# Shaping an antibody interface against an MqsR family toxin

The starting design was an antibody Fv whose heavy and light chains sat across a helix and a neighbouring hairpin of a type II toxin-antitoxin system MqsR family toxin from Companilactobacillus. All structures and outcomes here were computed, and none was measured. Residues are numbered sequentially along each chain.

Target sequence: MANPNDIKKVIEAIKKKRFFWKLSHRSKNYQTLSILGLGEEAIFNIIYNDLSWRDYSSGPLLDDHIPPIPGNIWIFGLTISNQKCYLKFQDKPSGIIMWISIHKQEYPLYLPYK

Starting design: VH: QVQLVQSGAEVKKPGSSVKVSCKASGGSFGIFTLSWVRQAPGQGLEWMGSITPIFGTANYAQKFQGRVTITADESTSTAYMELSSLRSEDTAVYYCARADSPDSSHWGQGTLVTVSS VL: DIQMTQSPSSVSASVGDRVTITCRASQGFDKDFNWYQQKPGKAPKLLIYAVSNLQSGVPSRFSGSGSGTDFTLTISSLQPEDFATYYCQQDFDYITFGQGTKVEIK

Modelled complex:
């Protein structure tokens, strides 16, 4: 469970690493891009501009593989083009910020600081 | 202009430990991932692990899990790699390296660690 | 771990020759693939990033290509300063280097 200052640091860090952002090649992610009418670069620009610490849901978390794939996982909720979205990224050991999930919320996401 | 300056060469006995430092200047020390890579004489490059200093979480190659510890001190902008239970096959040049963007890579000068009886 | 296999392990070549080095990854990824050049006694130097982009100051005789699991470094006309060891490297998941390809004078 992260405190506000840690969340602010994480957001600052990933935004300064904007060139290292990659989108996972999951069908649900590309279905969401299609539904929203947005390209990968466009949705990344929206996240870059709009994501704030109060959008935090959970993290740092371990990956749910056995054994866990290395890198802390962070989960946020953000409304993009009037659609509530589930955002999940992993901070990879290489320094890559892998956006594992950018898709519509299937269930209400708890945002402890909203 | 990022510069990485490493500690000097060391001679160690088998079974001991070595701790190599890497002092960074320029750029943001806390947010960019710093890696440790070694090269045994006449051999290729081998990634050992990495750290992103503000998270404090290190990741290690499976081969080194349990023997290597990577840490960072933001107050001095210095990263450390400690390798324990040294063997003769750990004789190598140890590099620290950091990329601040996909099109840049910065390397320390290397630290020769010699493990001999 | 993603394993990187370079071929050949060494090349004996003359100035002016075309040299091709290949690298195969054990699993596919997009453009998280780089080439490094290393001369004896020196740290490695980034040559090509994101498959095909030349690092600042790298001569145009160097080129990179590839996708999926298969990647290639080409030196179109070998120069005396190009005799070195070349490493491929992925940085998609962990960091892994190929075993190296030594380019030496014939």
């Amino acid at each position: 469970m992260a405190n506000p200052n840690d969340i602010k640091k994480v957001i600052e860090a990933i935004k300064k690493k904007r060139f290292f952002w990659k989108l996972s090649h999951r069908s649900k992610n590309y279905q969401t891009l299609s539904i929203l009418g947005l390209g990968e670069e466009a949705i990344f620009n929206i996240i870059y501009n709009d994501l704030s610490w109060r959008d935090y849901s959970s993290g740092p978390l371990l990956d749910d593989h056995i054994p866990p794939i290395p890198g802390n996982i962070w989960i946020f909720g953000l409304t993009i083009s009037n659609q509530k979205c589930y955002l999940k990224f992993q901070d990879k050991p290489s320094g890559i910020i892998m956006w594992i999930s950018i898709h519509k919320q299937e269930y209400p996401l708890y945002l402890p600081y909203k | 202009q990022v510069q990485l300056v490493q500690s000097g060469a060391e001679v160690k006995k088998p079974g001991s430990s070595v701790k190599v430092s890497c002092k960074a200047s320029g750029g943001s020390f806390g947010i960019f991932t710093l890696s440790w890579v070694r090269q045994a004489p006449g051999q290729g490059l081998e990634w050992m692990g990495s750290i992103t200093p503000i998270f404090g979480t290190a990741n290690y190659a499976q081969k080194f899990q349990g023997r290597v510890t990577i840490t960072a001190d933001e107050s001095t902008s210095t990263a450390y790699m400690e390798l324990s239970s040294l063997r003769s096959e750990d004789t190598a040049v140890y590099y620290c390296a950091r990329a601040d963007s996909p099109d840049s890579s910065h390397w320390g000068q290397g630290t020769l660690v010699t493990v001999s009886s | 771990d993603i394993q990187m296999t370079q071929s050949p392990s060494s090349v004996s070549a003359s100035v002016g020759d075309r040299v091709t080095i290949t690298c195969r990854a054990s699993q596919g990824f997009d453009k998280d693939f780089n080439w490094y050049q290393q001369k004896p006694g020196k740290a490695p130097k980034l040559l090509i990033y994101a498959v095909s982009n030349l690092q600042s100051g790298v001569p145009s005789r160097f080129s990179g290509s590839g996708s999926g699991t298969d990647f290639t470094l080409t030196i179109s006309s070998l120069q005396p300063e190009d005799f070195a060891t070349y490493y491929c490297q992925q940085d998609f998941d962990y960091i892994t280097f190929g075993q190296g390809t030594k380019v030496e004078i014939k």

The heavy chain covered the target's helix, with Phe55 on Val10, Ile31 on Ala13 and Lys16, Phe32 on Lys17 and Phe20, and Pro102 on Phe19 and Phe20. Both chains held the target's Pro93–Ser94 turn, where heavy Ser50 and light Asp91 made hydrogen bonds involving backbone atoms. On the flanking strands, light Asp93 formed a salt bridge with target Lys92, while light Asp32 and Phe92 rested against target Ile96 and Met98, respectively.

## Heavy T33Y

Heavy T33Y was predicted to weaken binding severely. Thr33, in CDR-H1, had rested against target Ser94, and with tyrosine the complex could not be modelled reliably. There may be too little room beside the turn for an aromatic ring.

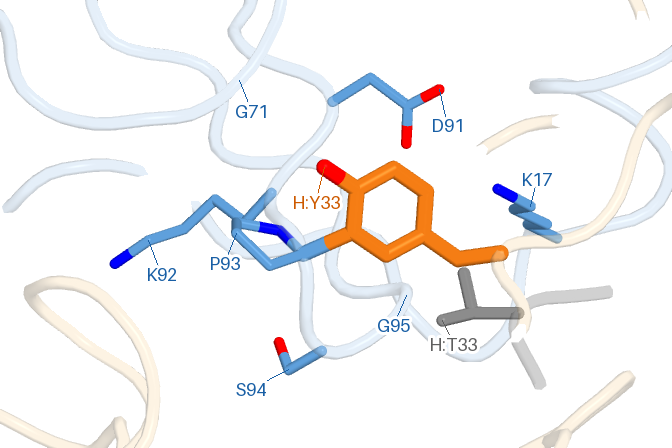
Heavy T33Y near target Lys17, Pro93, Ser94 and Gly95, with the old side chain gray, the new one orange and target residues blue. Here and below, any dashes link polar atoms that lie close in one sampled model; the text follows the consensus of the predictions, so the two can differ.

## Heavy D100F

Heavy D100F was expected to hurt badly. Asp100, in CDR-H3, had only grazed target Phe20, and the variant had no dependable placement. So faint a contact does not explain the loss.

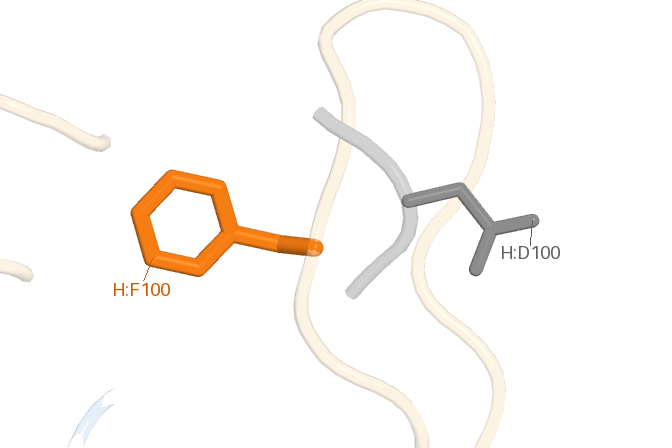
Heavy D100F overlaid on the earlier design's pose, with no target residue near enough to draw.

## Heavy F55Y

A large drop in predicted binding followed heavy F55Y. Phe55, in CDR-H2, had lain against target Val10, but the variant's binding position was uncertain. Tyrosine adds only a hydroxyl, which may be costly to bury against a nonpolar side chain.

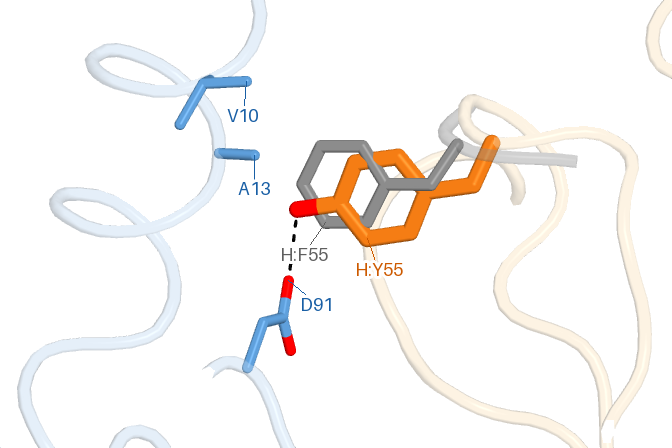
Heavy F55Y beside target Val10, Ala13 and Asp91.

## Heavy D100T

Heavy D100T was predicted to weaken binding. Threonine brushed target Phe20 as aspartate had. Despite some new contacts elsewhere, light Asp91 lost its hydrogen bond to target Ser94, light Phe92 left Met98, and light Asp93 lost its salt bridge to Lys92. Since both replacements of Asp100 fared poorly, its charge or its influence on loop shape may matter.

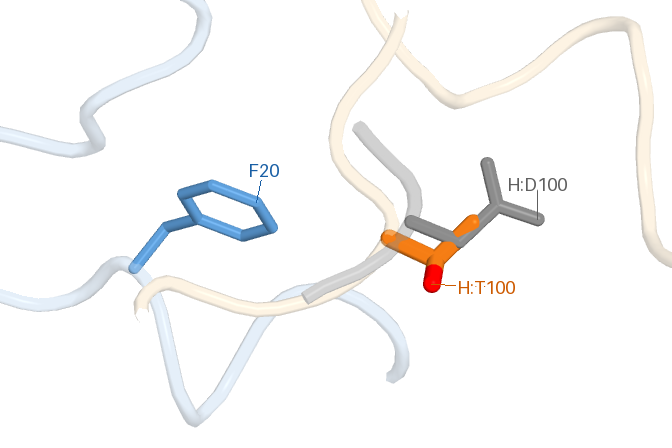
Heavy D100T beside target Phe20.

## Heavy F55W and A99M

Together, heavy F55W and A99M left predicted binding about the same. Trp55 reached target Lys9 as well as Val10, while Met99 in CDR-H3 skimmed Phe20 and Ser94. Heavy Asp100 gained a salt bridge to target Lys17, but the same light-chain contacts disappeared as with D100T, perhaps offsetting the gains. Tolerance of tryptophan in this pair suggests that size alone was not tyrosine's problem. The starting design remained the best design so far.

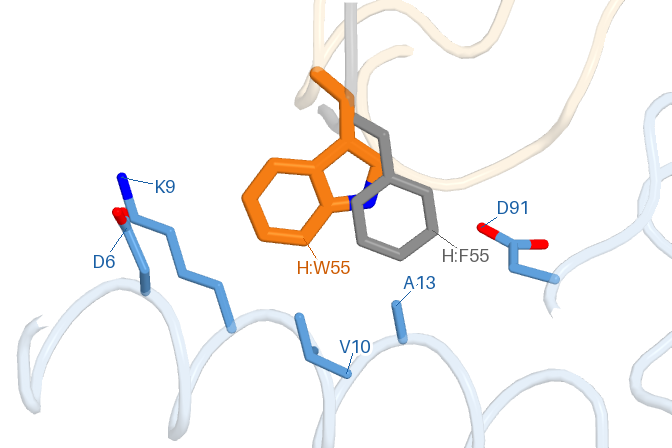
Heavy F55W beside target Lys9, Val10 and Ala13.

## Light F92H

Light F92H was expected to help, and it was carried forward. Phe92, in CDR-L3, had pressed against target Met98, whereas histidine made only glancing contacts with Lys92, Ser94, Ile96 and Met98. These do not explain the gain, though a smaller, more polar ring may suit this mixed surface.

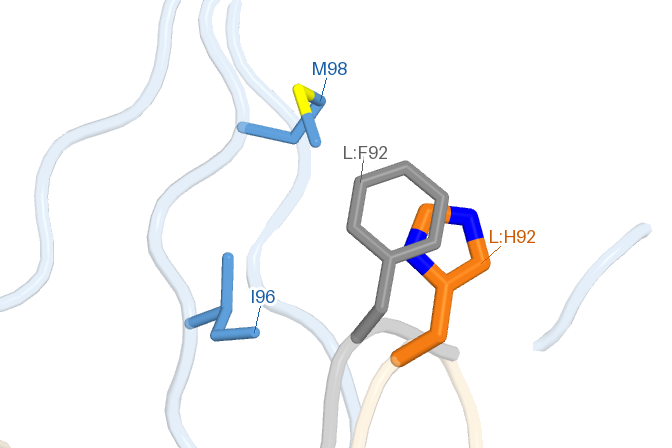
Light F92H beside target Ile96 and Met98.

## Light K31H

Made on the F92H design, light K31H was expected to hurt and was dropped. Lys31, in CDR-L1, had no consistent target contact, and histidine merely brushed target Lys22 and His25. New hydrogen bonds appeared nearby, but light Asp93 lost its salt bridge to target Lys92 and its backbone bond to Ser94, and heavy Ile54 left Lys9. Those distant losses probably outweighed the gains.

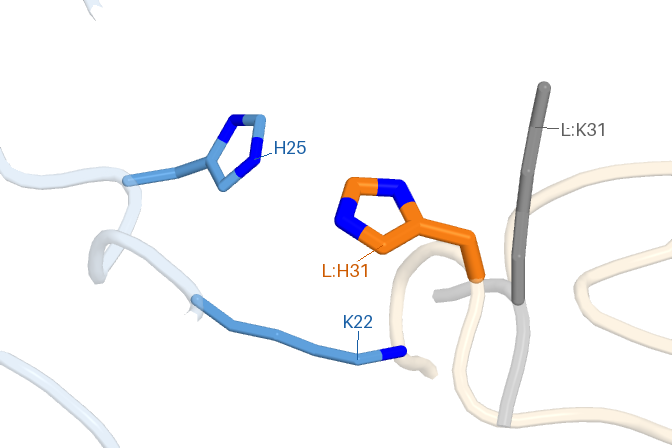
Light K31H beside target Lys22 and His25.

## Heavy I31A

Heavy I31A was predicted to strengthen binding and joined F92H in the best design so far. Ile31, in CDR-H1, had touched target Ala13, Lys16 and Lys17, and alanine kept Ala13 and Lys16. Heavy Ser28 and Phe32 now met Lys16 too, and heavy Thr33 hydrogen-bonded to Lys17. Trimming the side chain may have let the whole loop settle closer to the helix.

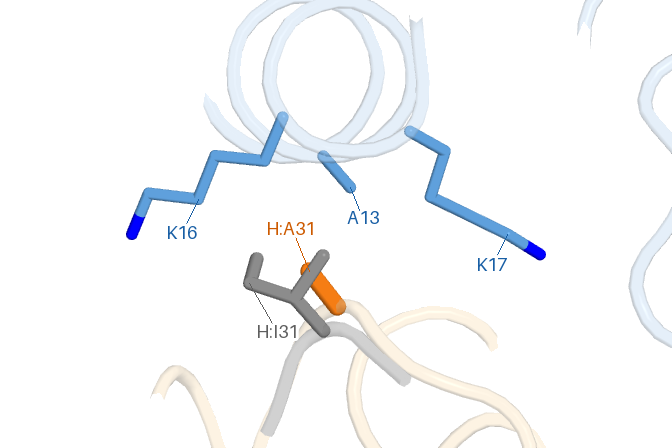
Heavy I31A beside target Ala13, Lys16 and Lys17.

## Light D91Y

Predicted binding strengthened again with light D91Y, which was kept. This CDR-L3 position retained its backbone hydrogen bond to target Ser94, and the new ring lay against Ile96, plausibly a better partner for an aromatic group than for a carboxylate. Light Asp30 and Asp32 also engaged target Lys22, although light His92 lost a hydrogen bond to Ser94.

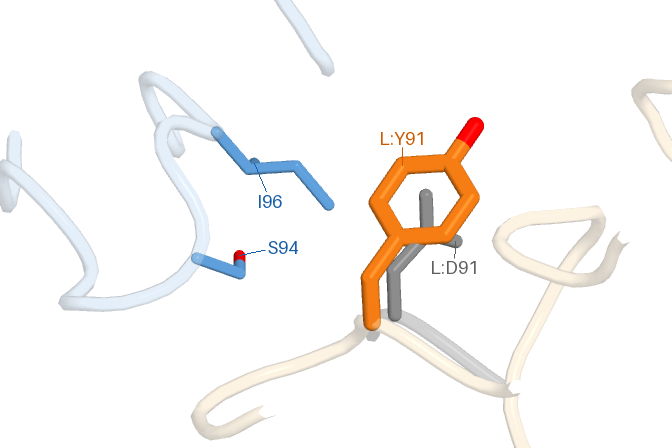
Light D91Y beside target Ser94 and Ile96.

## Heavy F55L and light Y94V

The pair heavy F55L and light Y94V was expected to help, and both entered the best design so far. Leu55 preserved the contacts that phenylalanine had by then made with target Lys9, Val10 and Ala13. Val94, in CDR-L3, stayed on target Pro93 but gave up Pro70. Heavy framework Trp47 reached Pro93 and heavy Ile54 reached Glu12, while heavy Phe32 left Lys17. Smaller nonpolar side chains may have allowed a closer fit, but neither substitution was tested alone.

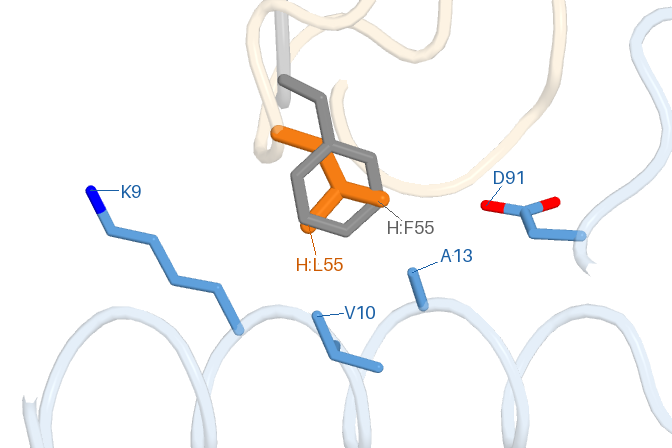
Heavy F55L beside target Lys9, Val10 and Ala13.

## Heavy S101P and light D32L

Combining heavy S101P with light D32L was predicted to weaken binding. Pro101, in CDR-H3, met target Phe19 as serine had. Leu32, in CDR-L1, still touched target Lys22 and Ile96, but could not keep aspartate's salt bridge to Lys22. This design alone could not show which substitution was responsible, and neither was kept.

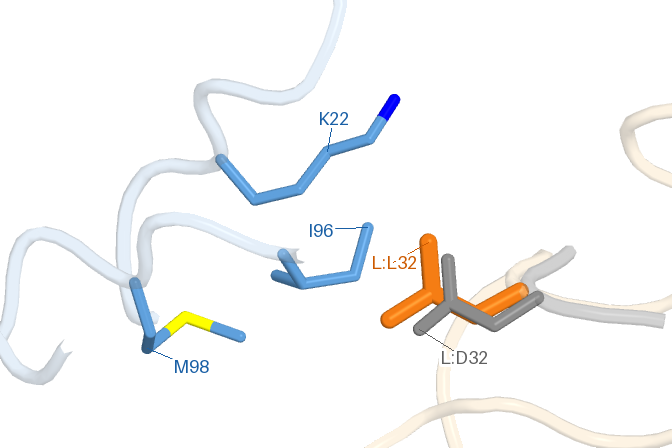
Light D32L, made alongside heavy S101P, beside target Lys22, Ile96 and Met98.

## Light D32L

On its own, light D32L was expected to make little difference and was not adopted. Leucine again touched target Lys22 and Ile96 without the salt bridge, so that bridge seemed dispensable. The previous loss therefore points to heavy Pro101, alone or in combination, perhaps because proline constrains the loop's backbone.

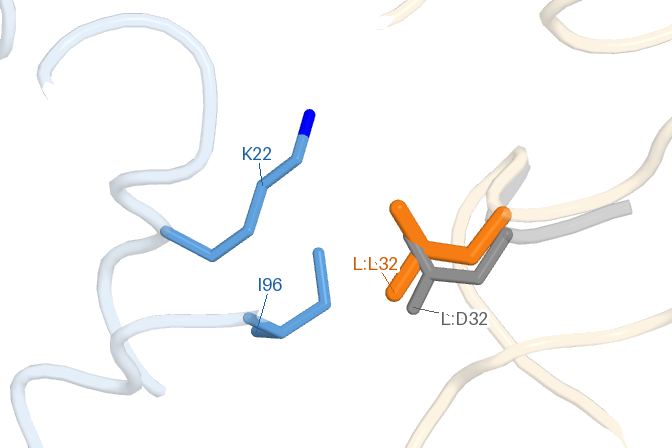
Light D32L beside target Lys22 and Ile96.

## Heavy S101E and light D32T

Heavy S101E with light D32T produced no clear change in predicted binding, and the pair was set aside. Glu101 maintained contact with target Phe19, and Thr32 with Lys22 and Ile96. Once more, the Lys22 salt bridge was lost without an evident net cost.

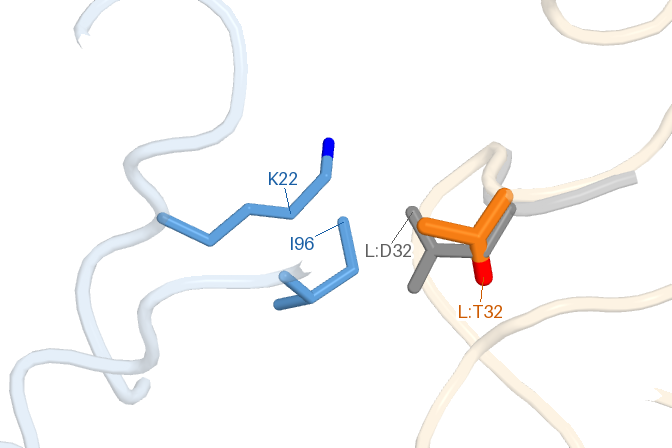
Light D32T, made alongside heavy S101E, beside target Lys22 and Ile96.

## Heavy F32D

Heavy F32D was expected neither to help nor to hurt, so Phe32 stayed. Aspartate kept this CDR-H1 position's contact with target Lys16 and added a salt bridge. Pairing charges also means stripping water from them, which may have cancelled the benefit.

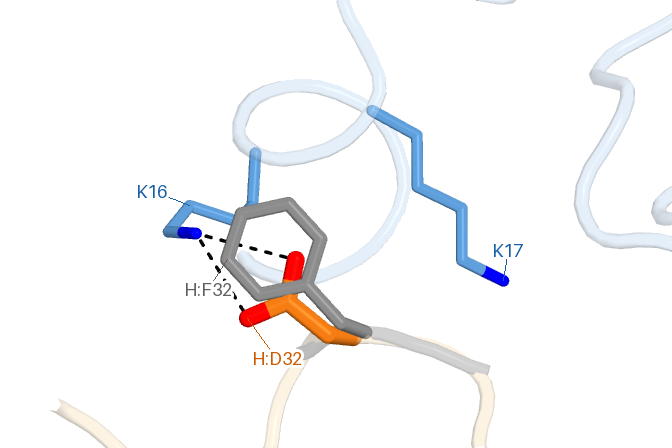
Heavy F32D beside target Lys16 and Lys17.

## Heavy T57V

Predicted binding was essentially unchanged by heavy T57V, which was not retained. Both residues at this CDR-H2 position only grazed target Asn72, so exchanging a hydroxyl for a methyl group probably had little to act on.

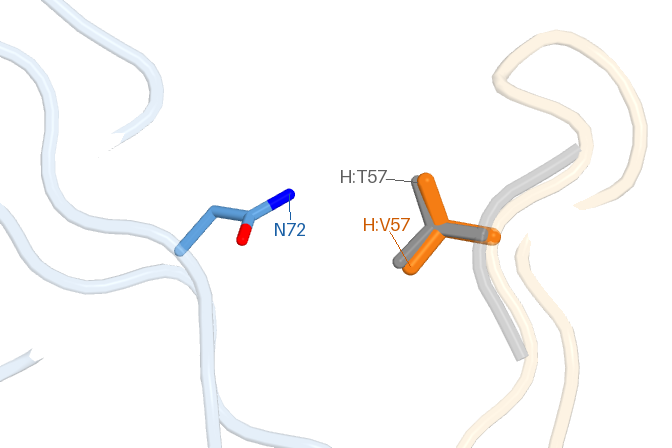
Heavy T57V beside target Asn72.

## Heavy A99L

Heavy A99L was expected to hurt and was discarded. Leucine touched target Phe20 as faintly as alanine had. Heavy Phe32 and Asp100 gained contacts with target Lys17, including a salt bridge from Asp100, but heavy Thr33 left Gly95, Ile54 left Glu12 and Leu55 left Ala13. Extra bulk may have shifted the heavy chain. Methionine had been tolerated here, but alongside F55W and in an earlier design.

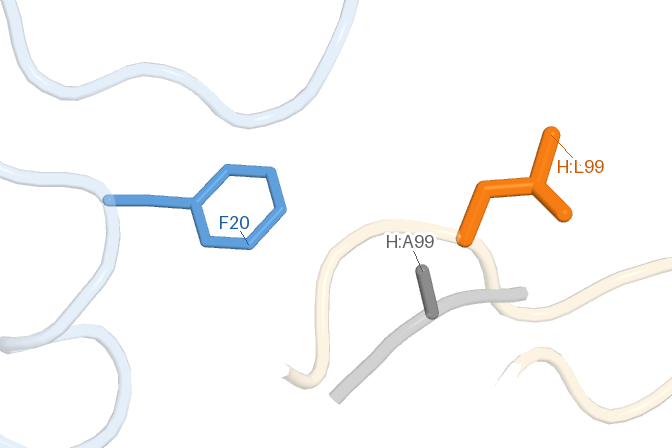
Heavy A99L beside target Phe20.

## The resulting design

The best design overall carried heavy I31A and F55L with light D91Y, F92H and Y94V. It was predicted to bind far more strongly than the starting design, and its interface was modelled with confidence.

Final design: VH: QVQLVQSGAEVKKPGSSVKVSCKASGGSFGAFTLSWVRQAPGQGLEWMGSITPILGTANYAQKFQGRVTITADESTSTAYMELSSLRSEDTAVYYCARADSPDSSHWGQGTLVTVSS VL: DIQMTQSPSSVSASVGDRVTITCRASQGFDKDFNWYQQKPGKAPKLLIYAVSNLQSGVPSRFSGSGSGTDFTLTISSLQPEDFATYYCQQYHDVITFGQGTKVEIK

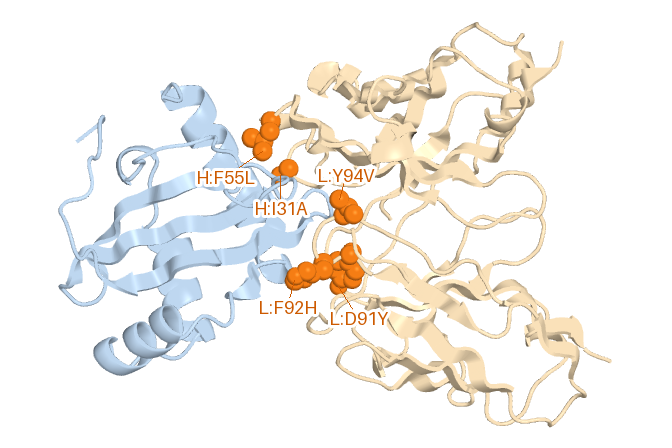
The final complex, with the target pale blue, the binder pale orange and side chains that differ from the start shown as orange spheres.

## What this target wants from a binder

Along the target's helix, the predictions favored compact nonpolar side chains: alanine at heavy 31 against Ala13 and Lys16, and leucine at heavy 55 against Lys9, Val10 and Ala13. Heavy Pro102 covered Phe19 and Phe20 in both the starting and final designs.

The target's Pro93–Ser94 turn was the other anchor. Heavy Trp47, Ser50 and Asn59 and light Val94 and Ile95 surrounded it, with small heavy Thr33 beside Gly95. The leucine and valine were favored only as a pair. The models also preferred tyrosine at light 91, reaching target Phe20 and Ile96, and histidine over phenylalanine at light 92. Light Asp93 looked worth preserving for its bonds to target Lys92 and Ser94, whereas salt bridges from light 32 to Lys22 or heavy 32 to Lys16 brought no clear advantage.

The predictions argued against tyrosine at heavy 33 or 55, phenylalanine or threonine in place of heavy Asp100, leucine at heavy 99, histidine at light 31 and probably proline at heavy 101. Overall, they favored a close fit to the helix and turn over added bulk or extra charge pairs.